# Side-chain edits in a minibinder against Regulator of RpoS

A phenylalanine projects from a helix of the bacterial protein Regulator of RpoS, our target, beside other aromatic residues and a loop bearing prolines and charged side chains. A 70-residue minibinder is modelled against this site through its first and third helices.

Target sequence: MDKMKILIAEDNSFSRKFYDTYISGDVFSKQFAVNGFEALEIYGNWKPDILLLDLMMPVMSGQEVLQEIRETRKDIATTIIVSSLSSHRDDVALCARFGVQGYLVKPLNPREISRTLLDLYVKANPRKAPEIEALAKRL

Starting design: DKVDYILYILWEKMEAFFSNGDLSKKERKKFVKKLIKIIKKFKKEGEKKGDLTPEQKDFLDFMLDVLKEQ

All structures and effects are computed, by comparing predicted interfaces, and none is measured. Each candidate is made from, and compared with, the best design so far. Edited residues always belong to the binder.

## 1. Glu15Leu and Glu55Val

Our calculations indicate that Glu15Leu with Glu55Val strongly disfavors complex formation. Originally, Glu15 forms a salt bridge with target Lys106 and a hydrogen bond with target Ser15, while Glu55 rests against target Asn109 and Arg111. Hydrocarbon side chains can make neither kind of bond, but the variant has no reliable placement from which to apportion blame.

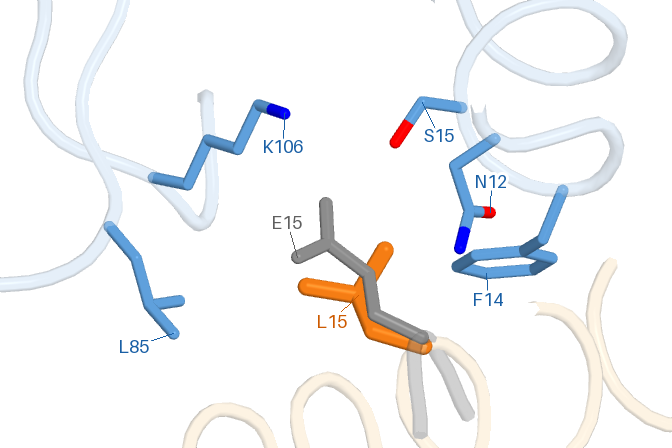
Glu15Leu near target Ser15 and Lys106, with the old side chain gray, the new one orange and target residues blue. Here and below, any dashes link polar atoms that lie close in one sampled model; the text follows the consensus of the predictions, so the two can differ.

## 2. Met63Tyr

For Met63Tyr, the predicted effect on binding is favorable, and the edit is kept. Both side chains lie against target Phe14, so an aromatic ring may simply suit that partner better. Elsewhere, binder Trp11 reaches target Ser15 and binder Pro54 meets target Arg111, while binder Tyr8 and Trp11 stop packing against target Leu85.

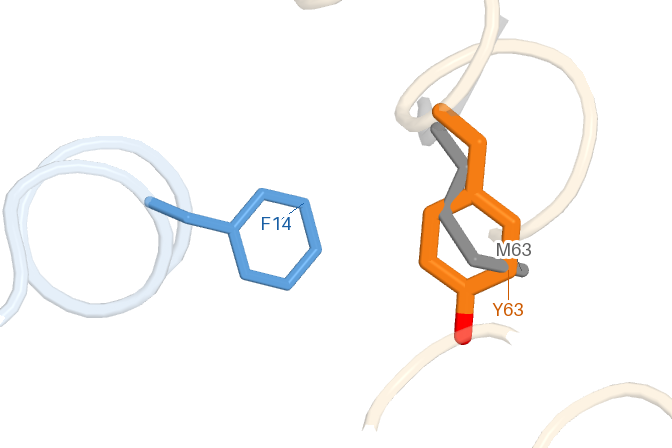
Met63Tyr beside target Phe14.

## 3. Glu55Asn

Under Glu55Asn, interaction with the target is predicted to be disfavored, and the edit is set aside. The asparagine keeps the contact with target Asn109 and adds target Pro110, so the contacts do not explain the decline.

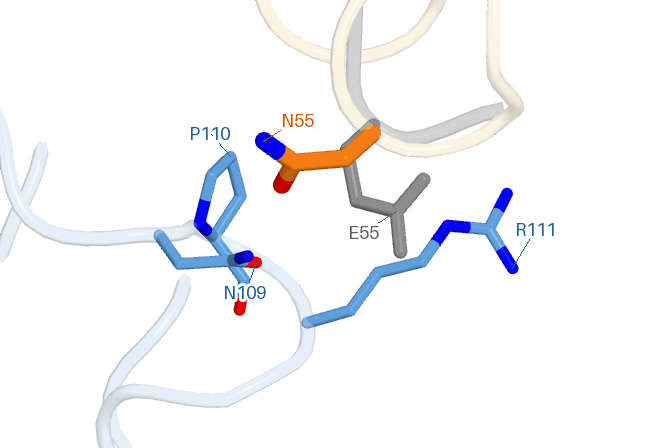
Glu55Asn near target Asn109, Pro110 and Arg111.

## 4. Glu15Lys and Phe62Ser

Calculations indicate that Glu15Lys with Phe62Ser strongly disfavors the complex, and no dependable pose emerges. The first edit puts a positive charge where an acid paired with target Lys106. The second removes a ring that lay against target Phe14, Lys17, Phe18 and Tyr22. Either could be costly.

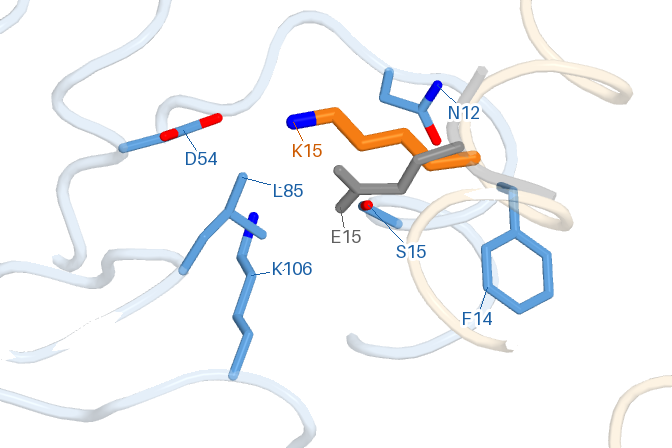
Glu15Lys near target Asn12, Ser15 and Lys106.

## 5. Leu7Val and Phe59Leu

The expected effect of Leu7Val with Phe59Leu is favorable for binding, and both are carried forward. Position 7, in the first helix, has no persistent target contact before or after. In the third helix, Leu59 retains target Pro107 and Pro110 but gives up target Phe18. A smaller side chain may fit the prolines better, although neither edit is tested alone.

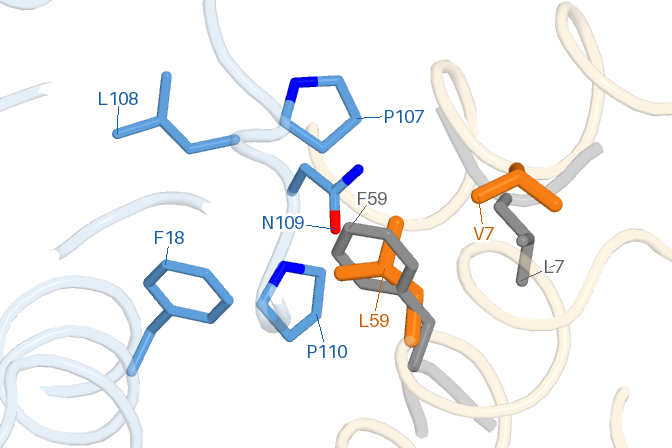
Phe59Leu and Leu7Val, with target Phe18, Pro107 and Pro110.

## 6. Pro54Asp

With Pro54Asp, interaction is predicted to be essentially unaffected, and the proline stays. It only grazes target Arg111, whereas the aspartate packs against it and forms a salt bridge. That pairing brings no clear gain, perhaps because binder Asp58 already engages the same arginine.

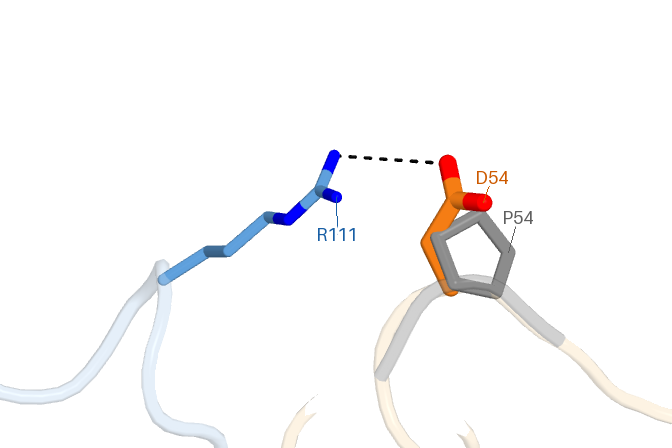
Pro54Asp beside target Arg111.

## 7. Glu55Thr

Our calculations indicate that Glu55Thr is neutral toward complex formation, and it is not adopted. Like the glutamate in this background, threonine touches and hydrogen-bonds to target Asn109. That contact apparently does not require a negative charge.

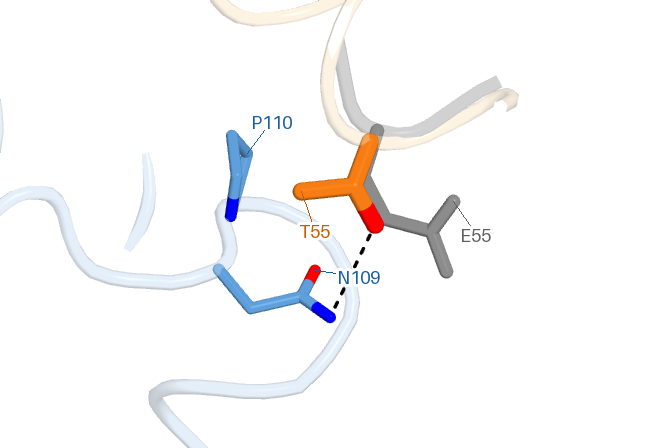
Glu55Thr near target Asn109 and Pro110.

## 8. Trp11Leu

For Trp11Leu, the computed effect on binding is unfavorable, so tryptophan remains. Its rings span target Phe14, Ser15, Phe18, Lys106 and Pro107. Leucine picks up target Leu85 but loses Ser15 and Phe18, suggesting that it is too small to fill the space between the target's helix and loop.

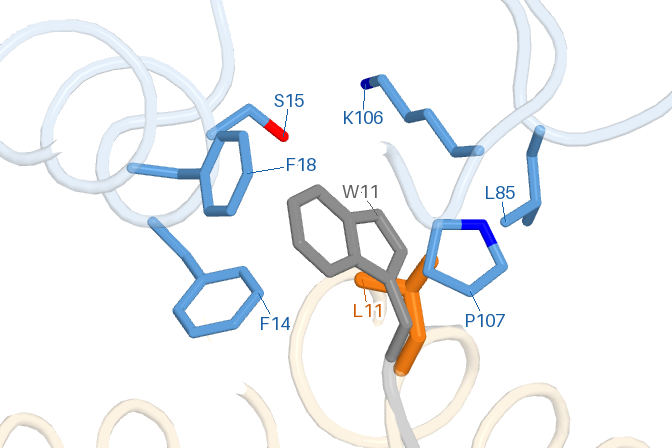
Trp11Leu among target Phe14, Phe18, Lys106 and Pro107.

## 9. Tyr8Phe, Glu15Ile, Ser19Asp and Asp58Thr

Under Tyr8Phe, Glu15Ile, Ser19Asp and Asp58Thr together, interaction is predicted to be strongly disfavored. Phe8 lacks the hydroxyl that bonded to the backbone of target Leu85, and Ile15 loses the bonds to target Ser15 and Lys106. Asp19 still hydrogen-bonds to target Asn12 but approaches the like charge of target Asp11. Thr58 gains target Tyr22 and forfeits the salt bridge to target Arg111. These costs cannot be separated.

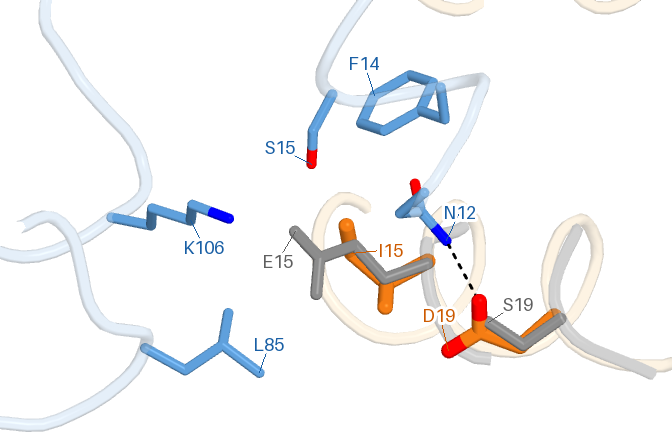
Glu15Ile and Ser19Asp near target Asn12, Ser15 and Lys106.

## 10. Glu15Met

Calculations indicate that Glu15Met disfavors complex formation, and the glutamate stays. Methionine preserves the packing against target Asn12, Phe14 and Leu85, along with the backbone hydrogen bond to Asn12. It loses the bonds to target Ser15 and Lys106, which suggests that these outweigh any repulsion between the glutamate and nearby target Glu10.

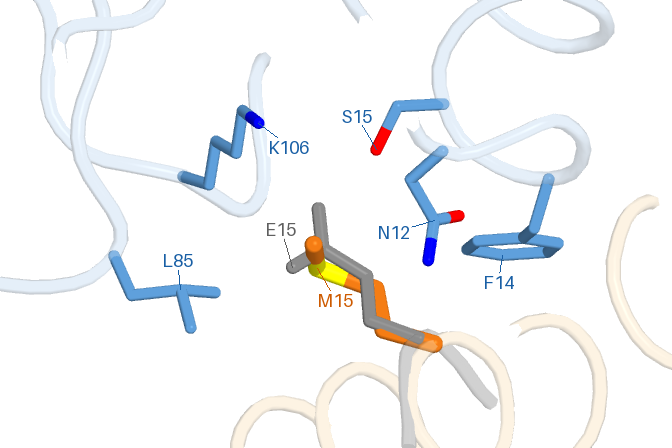
Glu15Met near target Asn12, Ser15, Leu85 and Lys106.

## 11. Ser19Gly and Phe62Leu

The predicted effect of Ser19Gly with Phe62Leu is unfavorable for binding. Glycine loses the serine's hydrogen bond to target Asn12 and may also loosen the first helix. Leu62 still meets target Phe14, Phe18 and Tyr22, but no longer Lys17. Either loss could account for the result, and neither edit is kept.

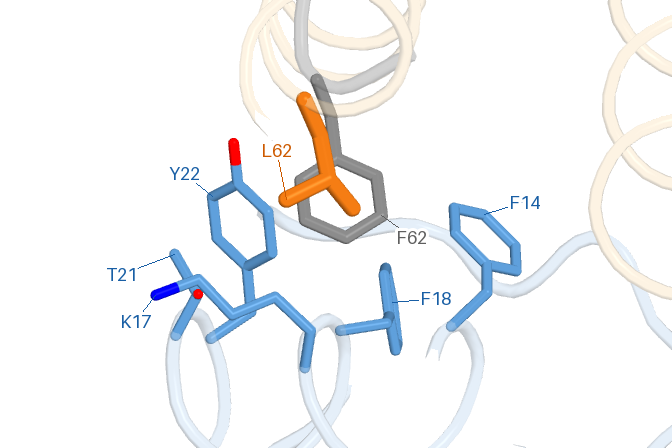
Phe62Leu among target Phe14, Lys17, Phe18 and Tyr22.

## 12. Asp4Ala, Tyr8Ala, Phe18Met and Glu55Asn

Under Asp4Ala, Tyr8Ala, Phe18Met and Glu55Asn together, interaction is predicted to be favored, and all four are carried forward. Position 4 makes no lasting target contact in either form. Ala8 keeps target Pro107 without the hydrogen bond to target Leu85, and Met18 takes over the contact with target Phe14.

Asn55 gives up the glutamate's hydrogen bond to target Asn109, but packs along Asn109, Pro110 and Arg111 and hydrogen-bonds to Glu112 and the Arg111 backbone. The same edit fared worse alone in candidate 3, so its value may depend on its surroundings, or the gain may come from the other edits.

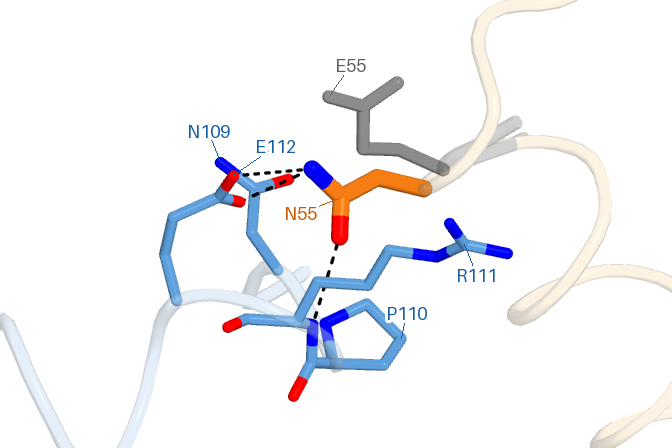
Glu55Asn along target Asn109, Pro110, Arg111 and Glu112.

## 13. Trp11Asp and Glu15Met

Our calculations indicate that Trp11Asp with Glu15Met disfavors complex formation. Asp11 touches only target Pro107, abandoning Phe14, Phe18 and Lys106. Met15 packs more widely than the glutamate but cannot bond to target Ser15 or Lys106. The result agrees with the single edits at both positions, and the pair is dropped.

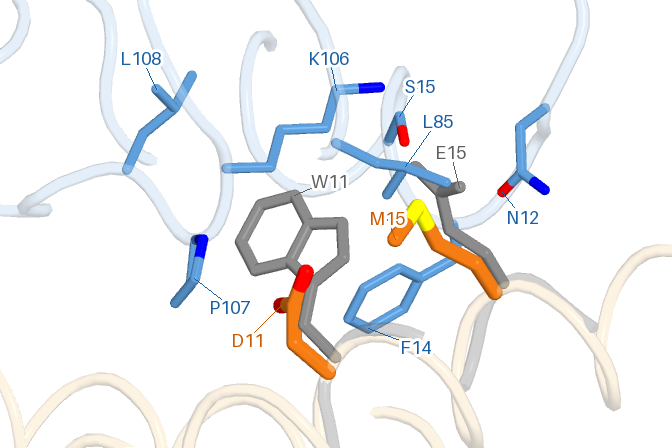
Glu15Met and Trp11Asp near target Phe14, Ser15, Lys106 and Pro107.

## 14. Asn55Trp

For Asn55Trp, the expected effect on binding is neutral, and asparagine is retained. Tryptophan covers the same stretch of target loop, Asn109 to Arg111, without the hydrogen bonds to Arg111 and Glu112. Either its larger surface compensates or those bonds contribute little.

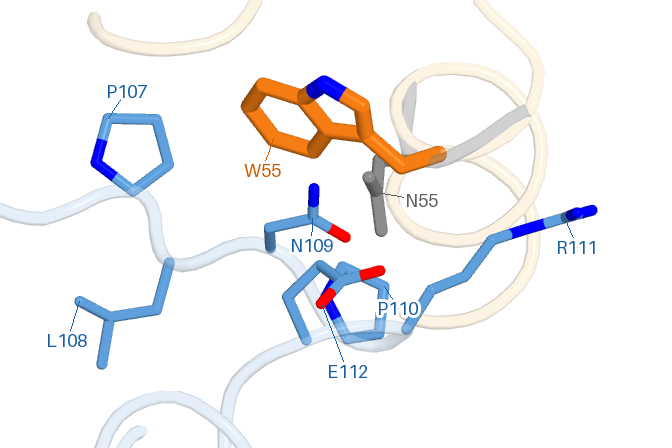
Asn55Trp along the target loop from Pro107 to Glu112.

## 15. Met14Arg and Asp58Ser

Under Met14Arg with Asp58Ser, interaction is predicted to be strongly disfavored, and the binder cannot be placed with confidence. Arginine brings a charge to a position that packed against target Phe14, while serine removes the acid paired with target Arg111. Both are plausible causes.

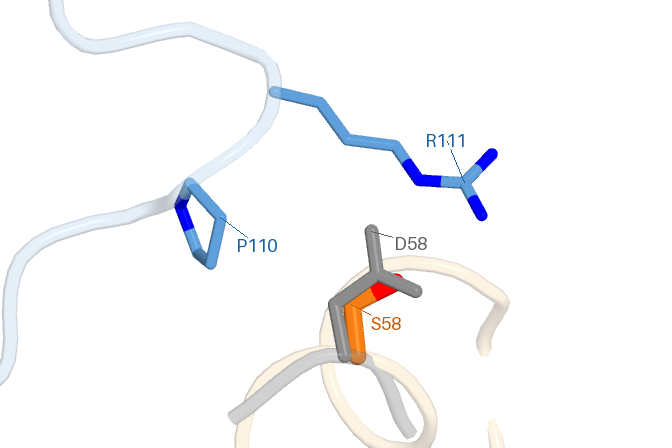
Asp58Ser near target Pro110 and Arg111, with the variant laid onto the earlier design's pose.

## 16. Val7Ala, Trp11Val, Glu15Thr and Leu59Thr

Calculations indicate that Val7Ala, Trp11Val, Glu15Thr and Leu59Thr together strongly disfavor the complex, leaving its geometry uncertain. Val7 only brushed target Pro107, but Trp11 and Leu59 both covered target Phe18 and Pro107, and Glu15 paired with target Lys106. Shrinking them all probably removes nonpolar packing and polar anchoring at once.

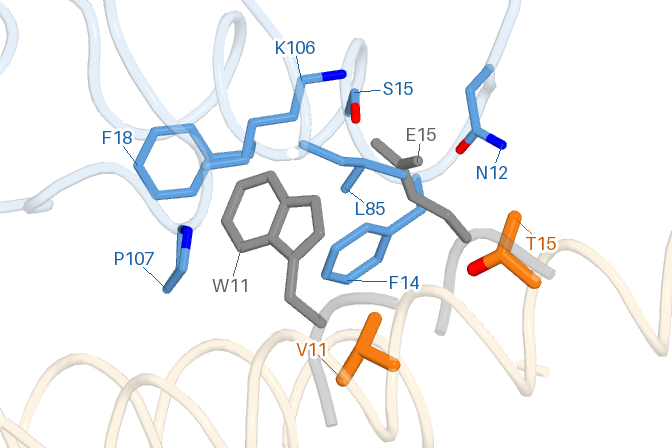
Trp11Val and Glu15Thr near target Phe14, Phe18 and Lys106, with the variant laid onto the earlier design's pose.

## What the target asks of a binder

The best design overall is candidate 12, which carries Asp4Ala, Leu7Val, Tyr8Ala, Phe18Met, Glu55Asn, Phe59Leu and Met63Tyr. Its interface is modelled with confidence, and it is predicted to bind far better than the starting design.

Final design: DKVAYIVAILWEKMEAFMSNGDLSKKERKKFVKKLIKIIKKFKKEGEKKGDLTPNQKDLLDFYLDVLKEQ

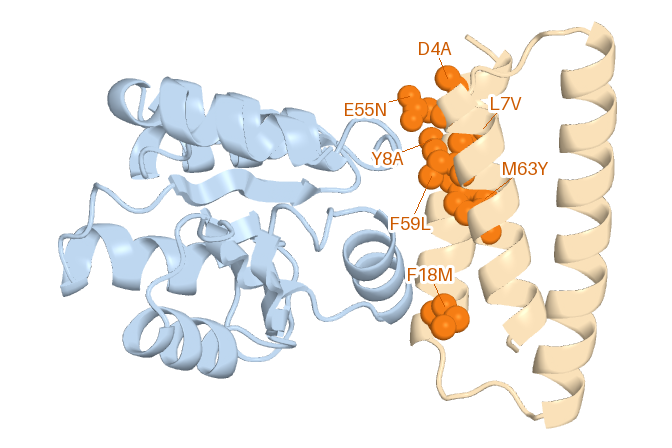
The final complex, with the target pale blue, the binder pale orange and side chains that differ from the start as orange spheres.

The predictions favor a largely nonpolar enclosure around target Phe14, built from binder Trp11, Met14, Met18, Phe62, Tyr63 and Val66. Single edits support tryptophan over leucine at 11 and tyrosine over methionine at 63. Phenylalanine at 62 and leucine at 59 cover the neighboring aromatics and prolines, though both positions are tested only in combination.

Among polar contacts, the predictions most clearly favor binder Glu15, which bonds to target Ser15 and Lys106; every candidate replacing it fares worse. Binder Asp58 against target Arg111 also appears worth keeping, on less direct evidence, whereas a second acid at 54 adds nothing evident. Binder position 55 accepts varied side chains, depending on the background. The changes to avoid are removing the acid at 15, shrinking the side chain at 11 and, more tentatively, placing charged or small polar residues in the nonpolar enclosure.